Interviewer: The target is a bacterial SMI1/KNR4 family protein.

Target sequence: MNNYQELLPTGYQWVKKQSIFGYEPFSQLQPWYLLSEEKIFWVHKNWRTDKKILVFAQRQDCDSLAGINFDENLNEFNEIYLIQGWTPEGFEIIETYKTFWEWFKSVIDDIQEWVEVE

Starting antibody Fv, numbered sequentially along each chain: VH: EVQLVESGGGLVKPGGSLRLSCAASGFTLSFALMNWVRQAPGKGLEWVGRIGPEYPEQPTDYAAPVKGRFTISRDDSKNTLYLQMNSLKSEDTAVYYCTTRRYIYRTRTVEDYWGQGTLVTVSS VL: QSVLTQPPSVSGAPGQRVTISCTGSSSNIGGGNQVYWYQQLPGTAPKLIIYGNNRRASGVPDRFSASKSGPSASLAITGLQAEDEADYYCQSWDFSPETPRVFGTGTKVTVL

Predicted starting complex, target first:
């Protein structure tokens, strides 16, 4: 049973209500897309780690993921981790964002780089 | 240091099956977005499918000509990607590549890795 | 299946400039998606030479350059050399779920 609704931030919920999804009808967030509900997953239940990170977004072009940190006693403040898996030992955390909205601003930066010709 | 090595290609009759392997070294395959791309002899590149860093139950996406016949999977203990090809047709004859892409956020640069390919020939 | 259209071949003498066009649609390049370029020498795997529309991959000489405008992209090779004789493919992303990674039809560059 995938009931992640209560664990996802208000900002995520608002973005989902705007029908901003991967390829349906197209990703408004290219290169990022939000994972469909059945594809959202816990890192600690699927990878060799004890970190409680709930992955909710992925880039379509590379191995970058975004996940909500549920570790530590700061659970009232859900940090967002940018994650990549380019080490022999596993994955690594590339960046930390204090809120969903700080991460979403970084998505806009990624979109700008994606579409701009410099 | 990153290497991808495909194997398992060969001659197979129409309707047959074949499993390709892509052995990865220098990175952890289960955390990567992996693609299969094929190239028919004398033809261009064609995307076949991809598997993301989701848990290993199911591949995420396939091209229409292979959907329902091909299955991508991986074995984390062997750091190896697989392409199971069933109900093979003559138009599946191609060199098959596994490929992956690393995006380096600090420099905003791309590194693209391809294996050397393995030939699959589907012929009576 | 969506595809990016390239001329089948272009040719030039050593030292000359050649350009390779790559034409897509509003569902890929025209929708703002990035363009990549691959060089494929005979009997080898494709090698990425341009990413992010116009950035050269590591080790690629500055005589390779690229641009994108609207639904189209272009690769230019100046100072053409014998080792540039290869097949060249553009690649982009498509909003279609059936072909999210779309390749060009390929262009053979011949050095005269």
């Amino acid at each position: 049973m995938n009931n992640y609704q209560e664990l996802l931030p208000t900002g995520y919920q608002w973005v989902k209500k705007q029908s901003i999804f991967g390829y349906e009808p197209f990703s408004q967030l290219q290169p990022w897309y939000l994972l469909s509900e059945e594809k959202i997953f816990w890192v600690h239940k699927n990878w060799r780690t004890d970190k409680k990170i709930l992955v909710f977004a992925q880039r379509q072009d590379c191995d970058s993921l975004a996940g909500i940190n549920f570790d530590e006693n700061l659970n009232e403040f859900n940090e967002i981790y940018l994650i990549q898996g380019w080490t022999p030992e596993g994955f690594e955390i590339i960046e930390t964002y204090k809120t969903f909205w700080e991460w979403f601003k970084s998505v806009i930066d990624d979109i700008q780089e994606w579409v701009e010709v410099e | 240091e990153v290497q991808l090595v495909e194997s398992g290609g060969g001659l197979v009759k129409p309707g047959g099956s074949l499993r390709l392997s892509c052995a990865a070294s220098g990175f952890t395959l289960s955390f990567a977005l992996m693609n299969w791309v094929r190239q028919a002899p004398g033809k261009g590149l064609e995307w076949v499918g991809r598997i993301g860093p989701e848990y290993p139950e199911q591949p995420t996406d396939y091209a229409a000509p292979v959907k329902g016949r091909f299955t991508i999977s991986r074995d984390d203990s062997k750091n190896t990607l697989y392409l199971q090809m069933n109900s093979l047709k003559s138009e599946d004859t191609a060199v098959y590549y596994c490929t992956t892409r690393r995006y380096i956020y600090r420099t905003r640069t791309v590194e693209d890795y391809w294996g050397q390919g393995t030939l699959v020939t589907v012929s009576s | 299946q969506s595809v990016l259209t390239q001329p089948p071949s272009v040719s030039g003498a050593p030292g000359q400039r050649v350009t390779i066009s790559c034409t897509g649609s509003s569902s890929n390049i025209g929708g703002g998606n990035q363009v990549y370029w691959y060089q494929q020498l005979p009997g080898t795997a494709p090698k990425l030479i341009i990413y992010g529309n116009n950035r050269r991959a590591s080790g690629v000489p500055d005589r390779f350059s690229a641009s994108k405008s609207g639904p189209s992209a272009s690769l230019a090779i100046t100072g053409l050399q014998a080792e540039d004789e290869a097949d060249y493919y553009c690649q982009s992303w498509d909003f279609s779920p059936e072909t999210p990674r779309v390749f060009g039809t390929g262009t053979k560059v011949t050095v005269l």

All structures and outcomes here are in silico predictions, not measurements.

The first round is heavy Y55T/light N33L. Heavy Y55 packs against target F41 and N46, and light N33 hydrogen-bonds to target W114. Does recognition improve?

Designer: No, predicted recognition worsens sharply, leaving no reliable pose. Threonine lacks the ring's reach and leucine's side chain cannot hydrogen-bond; either could be responsible.

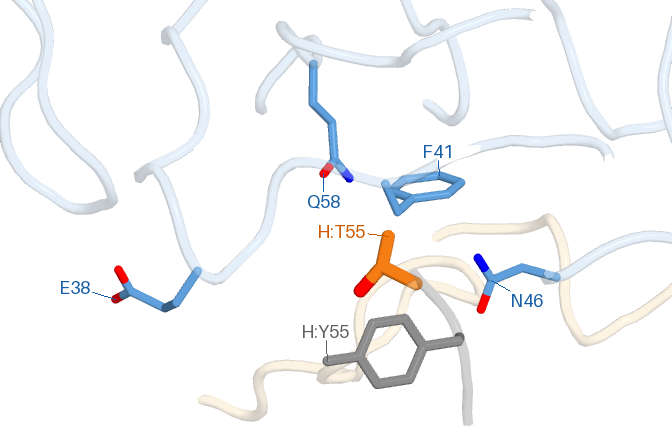
Heavy Y55T near target F41 and N46, with the old side chain gray, the new one orange and target residues blue. Here and below, any dashes link polar atoms that lie close in one sampled model; only those that persist from model to model count as bonds in the text.

Interviewer: Next is heavy F31V/Y105F. F31 touches target W47, G85, G90 and F91; Y105 hydrogen-bonds to target R59 and D110 and rests on L82 and I94. Stronger or weaker than the best design so far?

Designer: Much weaker, as modelled, with no dependable complex. Phenylalanine lacks the hydroxyl, and valine offers less surface without adding a polar group.

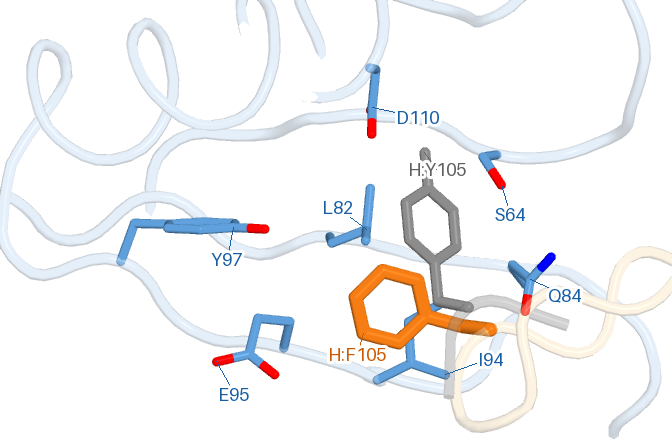
Heavy Y105F near target L82, I94 and D110.

Interviewer: In heavy L33P/R50S, L33 lies against target D61 and C62, and R50 hydrogen-bonds to target Y23. Does the interaction weaken?

Designer: Yes, greatly in the prediction, and the placement becomes uncertain. Proline may distort the loop, while serine is probably too short.

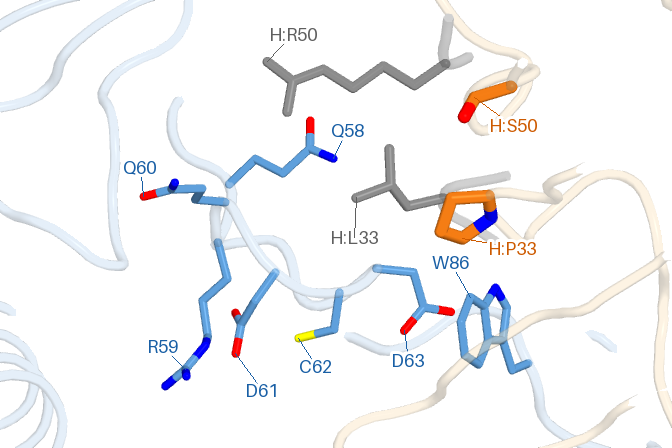
Heavy L33P/R50S with target D61, C62 and D63.

Interviewer: Heavy R50Y/light P100A changes two residues touching target Y23. Will the antibody engage more strongly?

Designer: No, far less strongly by prediction, without a trustworthy pose. Tyrosine may fit poorly in arginine's place, or alanine may loosen light CDR3.

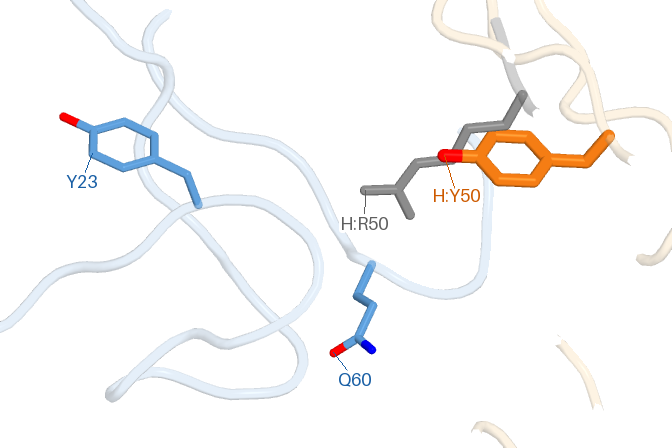
Heavy R50Y near target Y23 and Q60.

Interviewer: Take heavy T100S/R108D. T100 touches target W86, and R108 forms salt bridges with target D110 and E113. Does affinity improve?

Designer: No, predicted affinity drops steeply and no clear pose emerges. Aspartate facing acidic residues suggests repulsion, though threonine's lost methyl could also matter.

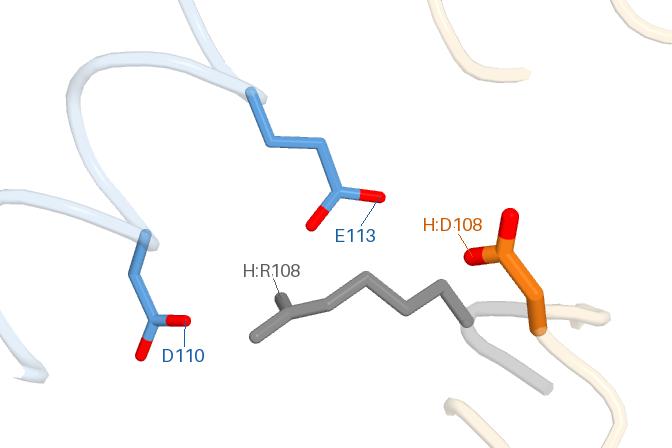
Heavy R108D laid onto the earlier design's pose, near target D110 and E113.

Interviewer: In heavy R102I/light D94K, heavy R102 leans on target W86, while light D94 has no consistent contact. Tighter or looser?

Designer: Far looser, as computed, with no convincing arrangement. Both mutations alter charge, but the contacts don't reveal the cause.

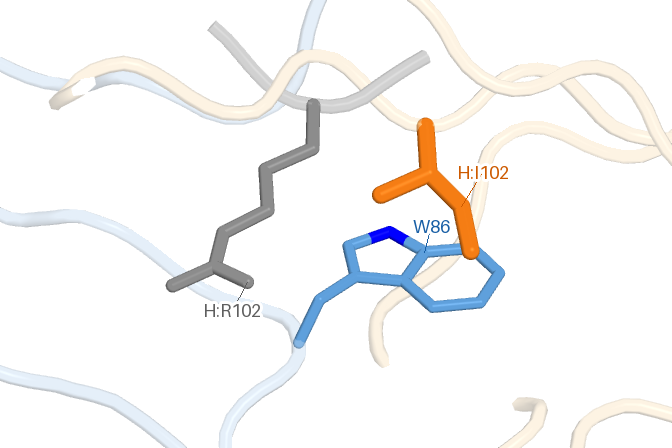
Heavy R102I beside target W86.

Interviewer: Now heavy E54N/Y103Q. E54 touches target F41; Y103 packs against target R59 and C62 and hydrogen-bonds to E113 and, through backbone, Q84. Is recognition better?

Designer: No, predicted recognition is about unchanged, so we keep the starting design. Heavy N54 still touches target F41, and heavy Q103 keeps the C62 and Q84 contacts while hydrogen-bonding to R59. Heavy Y105 loses its hydrogen bonds, but light N53 gains one to target V117's backbone, so the changes may balance.

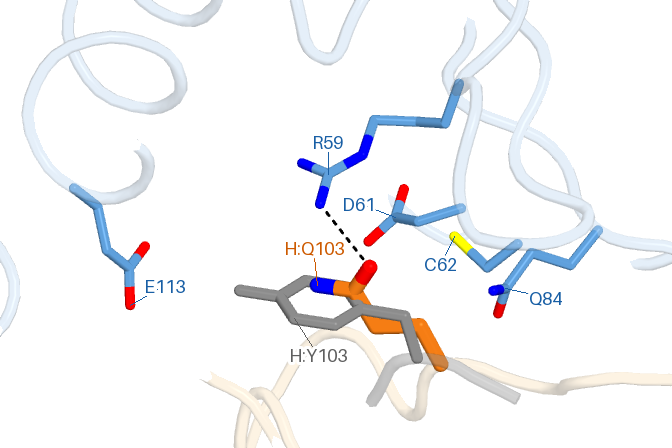
Heavy Y103Q near target R59, C62, Q84 and E113.

Interviewer: Heavy L33D/light N33D replaces the leucine against target D61 and C62 and the asparagine bonded to target W114. A stronger binder or a weaker one?

Designer: A much weaker one in the model, with no settled pose. Added negative charge probably suits this acidic surface poorly, especially beside target D61.

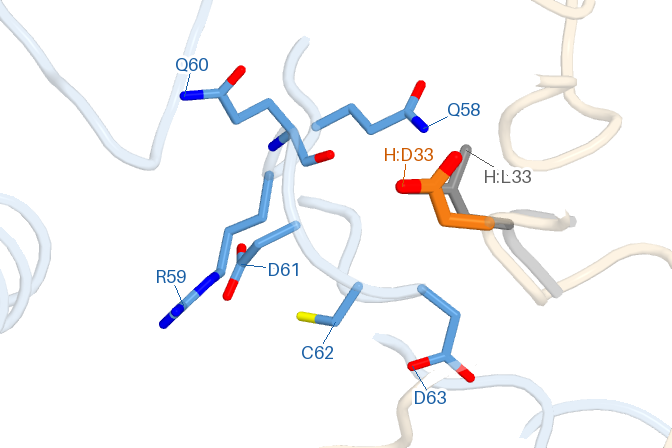
Heavy L33D laid onto the earlier design's pose, near target D61, C62 and D63.

Interviewer: Consider heavy E54P/light W93Y. Heavy E54 touches target F41, and light W93 packs against target Q60, D61 and W114. Does this weaken the interaction?

Designer: No, the predicted interaction tightens, and both mutations carry forward. Heavy P54 rests on target W47, while light Y93 keeps tryptophan's partners. Proline may stiffen the loop against an aromatic surface, and the smaller ring may fit better, but neither is tested alone.

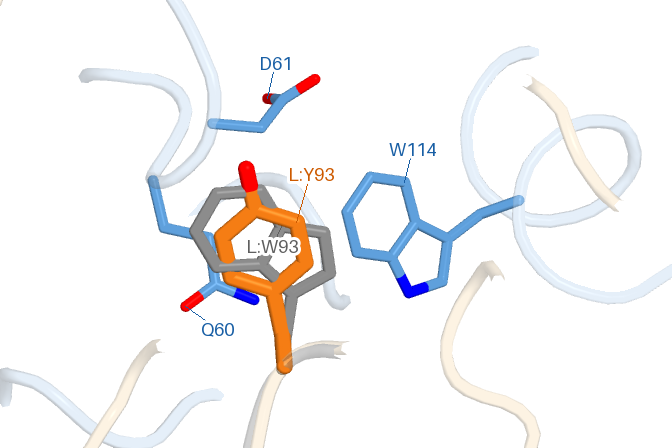
Light W93Y near target Q60, D61 and W114.

Interviewer: On that design comes heavy A32P/light Q34L. Heavy A32 grazes target D63; light Q34 hydrogen-bonds to target E113's backbone and touches W114. Will engagement strengthen?

Designer: No, modelled engagement is far weaker and the pose unreliable. Leucine gives up the hydrogen bond, and proline may strain heavy CDR1.

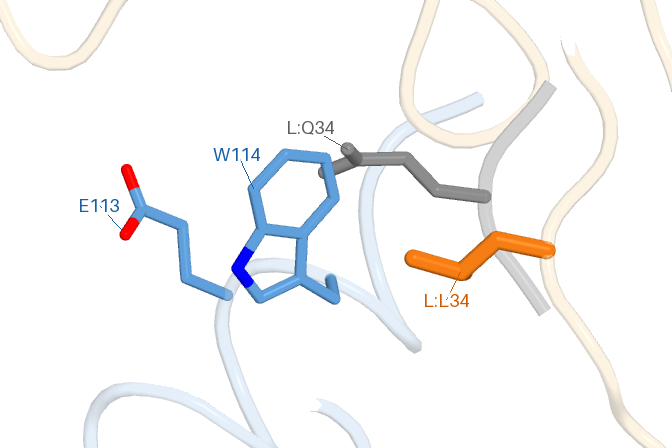
Light Q34L near target E113 and W114.

Interviewer: In heavy F27G/Y105F, F27 packs against target W86, and Y105 hydrogen-bonds to target R59 and D110. Could you tell me whether affinity improves?

Designer: Predicted affinity falls heavily, with no credible complex. Glycine leaves no side chain for target W86. Y105F again accompanies a large loss, which suggests the hydroxyl matters without isolating it.

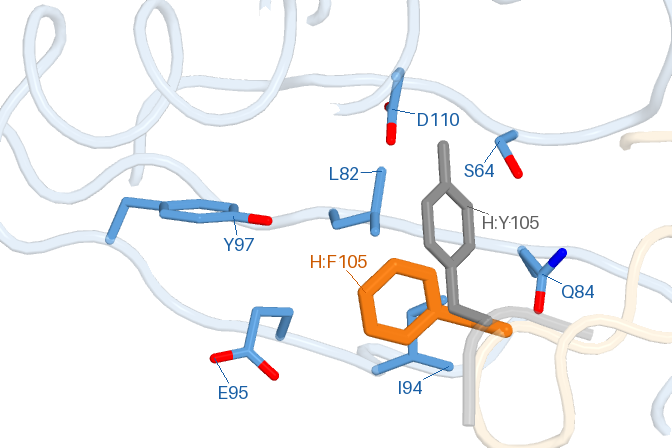
Heavy Y105F near target L82, Q84 and D110.

Interviewer: Heavy F27Y/R102V alters two residues resting on target W86. Is it tighter or looser than the best design so far?

Designer: Much looser, by prediction, and the docking is uncertain. The added hydroxyl might crowd the site, or a branched hydrophobe might suit heavy 102 poorly, as isoleucine also hints.

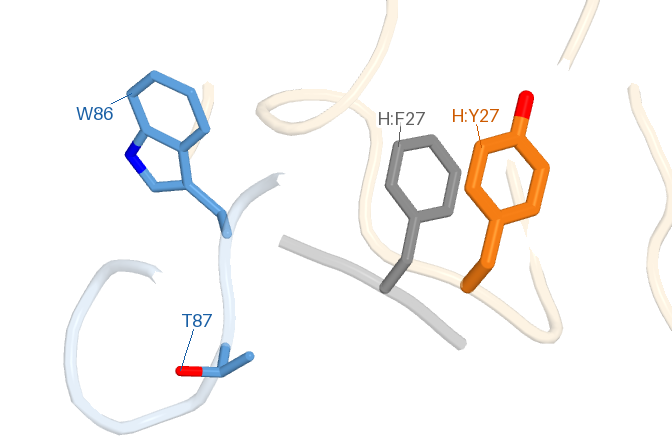
Heavy F27Y near target W86 and T87.

Interviewer: With heavy P53L/R101S, P53 touches target L65, and R101 only brushes target D61, C62, D63 and W86. Does recognition improve?

Designer: No, predicted recognition worsens. Heavy L53 adds target Q58 and heavy S101 hydrogen-bonds to target D61's backbone, but heavy T28 loses its bond to target P88 and heavy Y103 its packing on target E113. Removing positive charge near the aspartates may outweigh the gains.

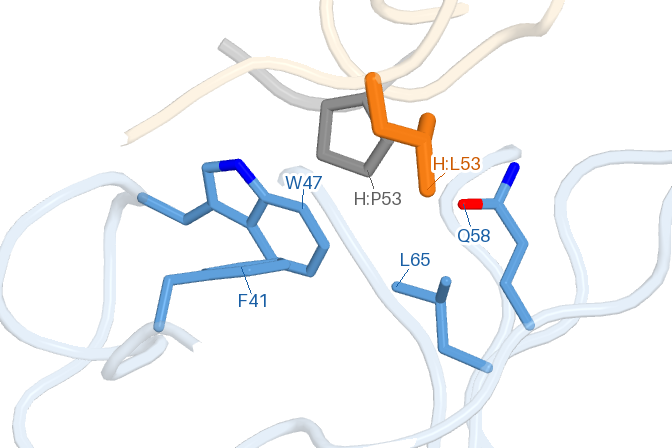
Heavy P53L near target Q58 and L65.

Interviewer: Next, heavy Y105M/light Y93L. The heavy tyrosine bonds to target R59 and D110; the light one packs against target Q60, D61 and W114. Stronger or weaker?

Designer: Far weaker, as computed, with no well-defined pose. Both flat rings and their hydroxyls disappear, which probably costs packing and hydrogen bonding.

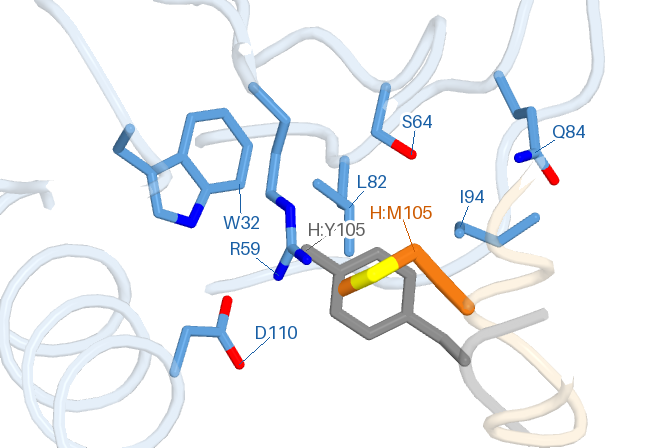
Heavy Y105M near target R59, L82 and D110.

Interviewer: In heavy F27N/F31N, F27 lies against target W86, and F31 against target W47, G85 and F91. Does the interaction weaken?

Designer: No, it is predicted to tighten, and both mutations are kept. Heavy N27 hydrogen-bonds to target W86's backbone and touches T87 and P88; heavy N31 hydrogen-bonds to target W47 and G90's backbone. Target W86 gains heavy L4, A24 and L29 as partners and loses heavy R102. The smaller amides seem to let that tryptophan settle deeper while supplying bonds that glycine and valine side chains cannot.

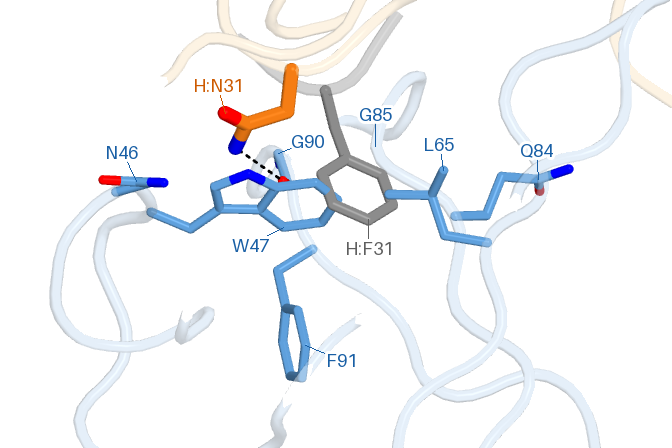
Heavy F31N near target W47, G85, G90 and F91.

Interviewer: Then heavy G26D/Y103N. G26 skims target P88; Y103 packs against target R59, C62 and E113 and bonds to Q84 and E113. Will it engage more strongly?

Designer: No, much less strongly in the model, with no reliable placement. Asparagine may fall short where glutamine reaches, or aspartate may disturb heavy CDR1.

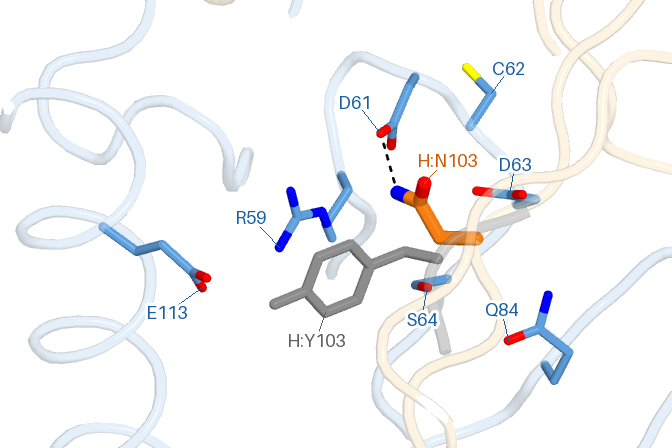
Heavy Y103N near target R59, C62, Q84 and E113.

Interviewer: In heavy P53N/R108K, P53 touches target L65, and R108 pairs with target D110 and E113. Does affinity improve?

Designer: No, predicted affinity is about steady, so neither is kept. Heavy N53 touches target F41 instead. Heavy K108 packs against target E113 without the salt bridges, suggesting that positive charge may suffice.

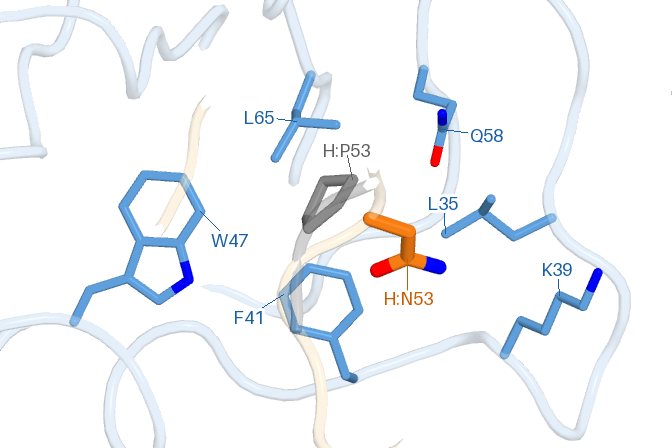
Heavy P53N near target F41 and L65.

Interviewer: Which design is best overall?

Designer: The one carrying heavy F27N/F31N/E54P and light W93Y, predicted to bind far better than the start, with a confidently modelled interface.

Final sequences: VH: EVQLVESGGGLVKPGGSLRLSCAASGNTLSNALMNWVRQAPGKGLEWVGRIGPPYPEQPTDYAAPVKGRFTISRDDSKNTLYLQMNSLKSEDTAVYYCTTRRYIYRTRTVEDYWGQGTLVTVSS VL: QSVLTQPPSVSGAPGQRVTISCTGSSSNIGGGNQVYWYQQLPGTAPKLIIYGNNRRASGVPDRFSASKSGPSASLAITGLQAEDEADYYCQSYDFSPETPRVFGTGTKVTVL

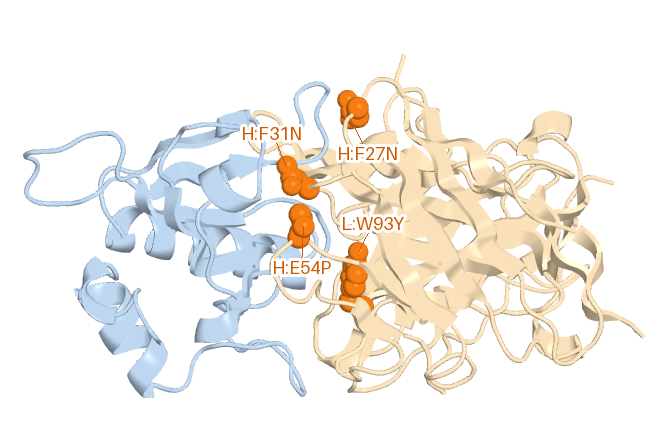
The final complex, with the target pale blue, the antibody pale orange and changed side chains as orange spheres.

Interviewer: What does this target want from a binder?

Designer: The predictions favor enclosing target W86 with heavy V2, L4, A24, L29, A32, T100 and Y113, with asparagines at heavy 27 and 31 bonding to the nearby target backbone and W47. Around target R59, D110 and E113, they favor tyrosine at heavy 105, tyrosine or glutamine at heavy 103, and a positive residue at heavy 108. Heavy R102 pairs with target E92. Target W114 suits an aromatic ring at light 93 and amides at light 33 and 34, while proline at heavy 54 is part of a favorable pair.

They disfavor acids facing the target's acidic patches, hydrophobes replacing hydrogen-bonding side chains, and prolines at heavy 32 or 33. Every mutation comes paired with another, so each single-position preference remains an inference.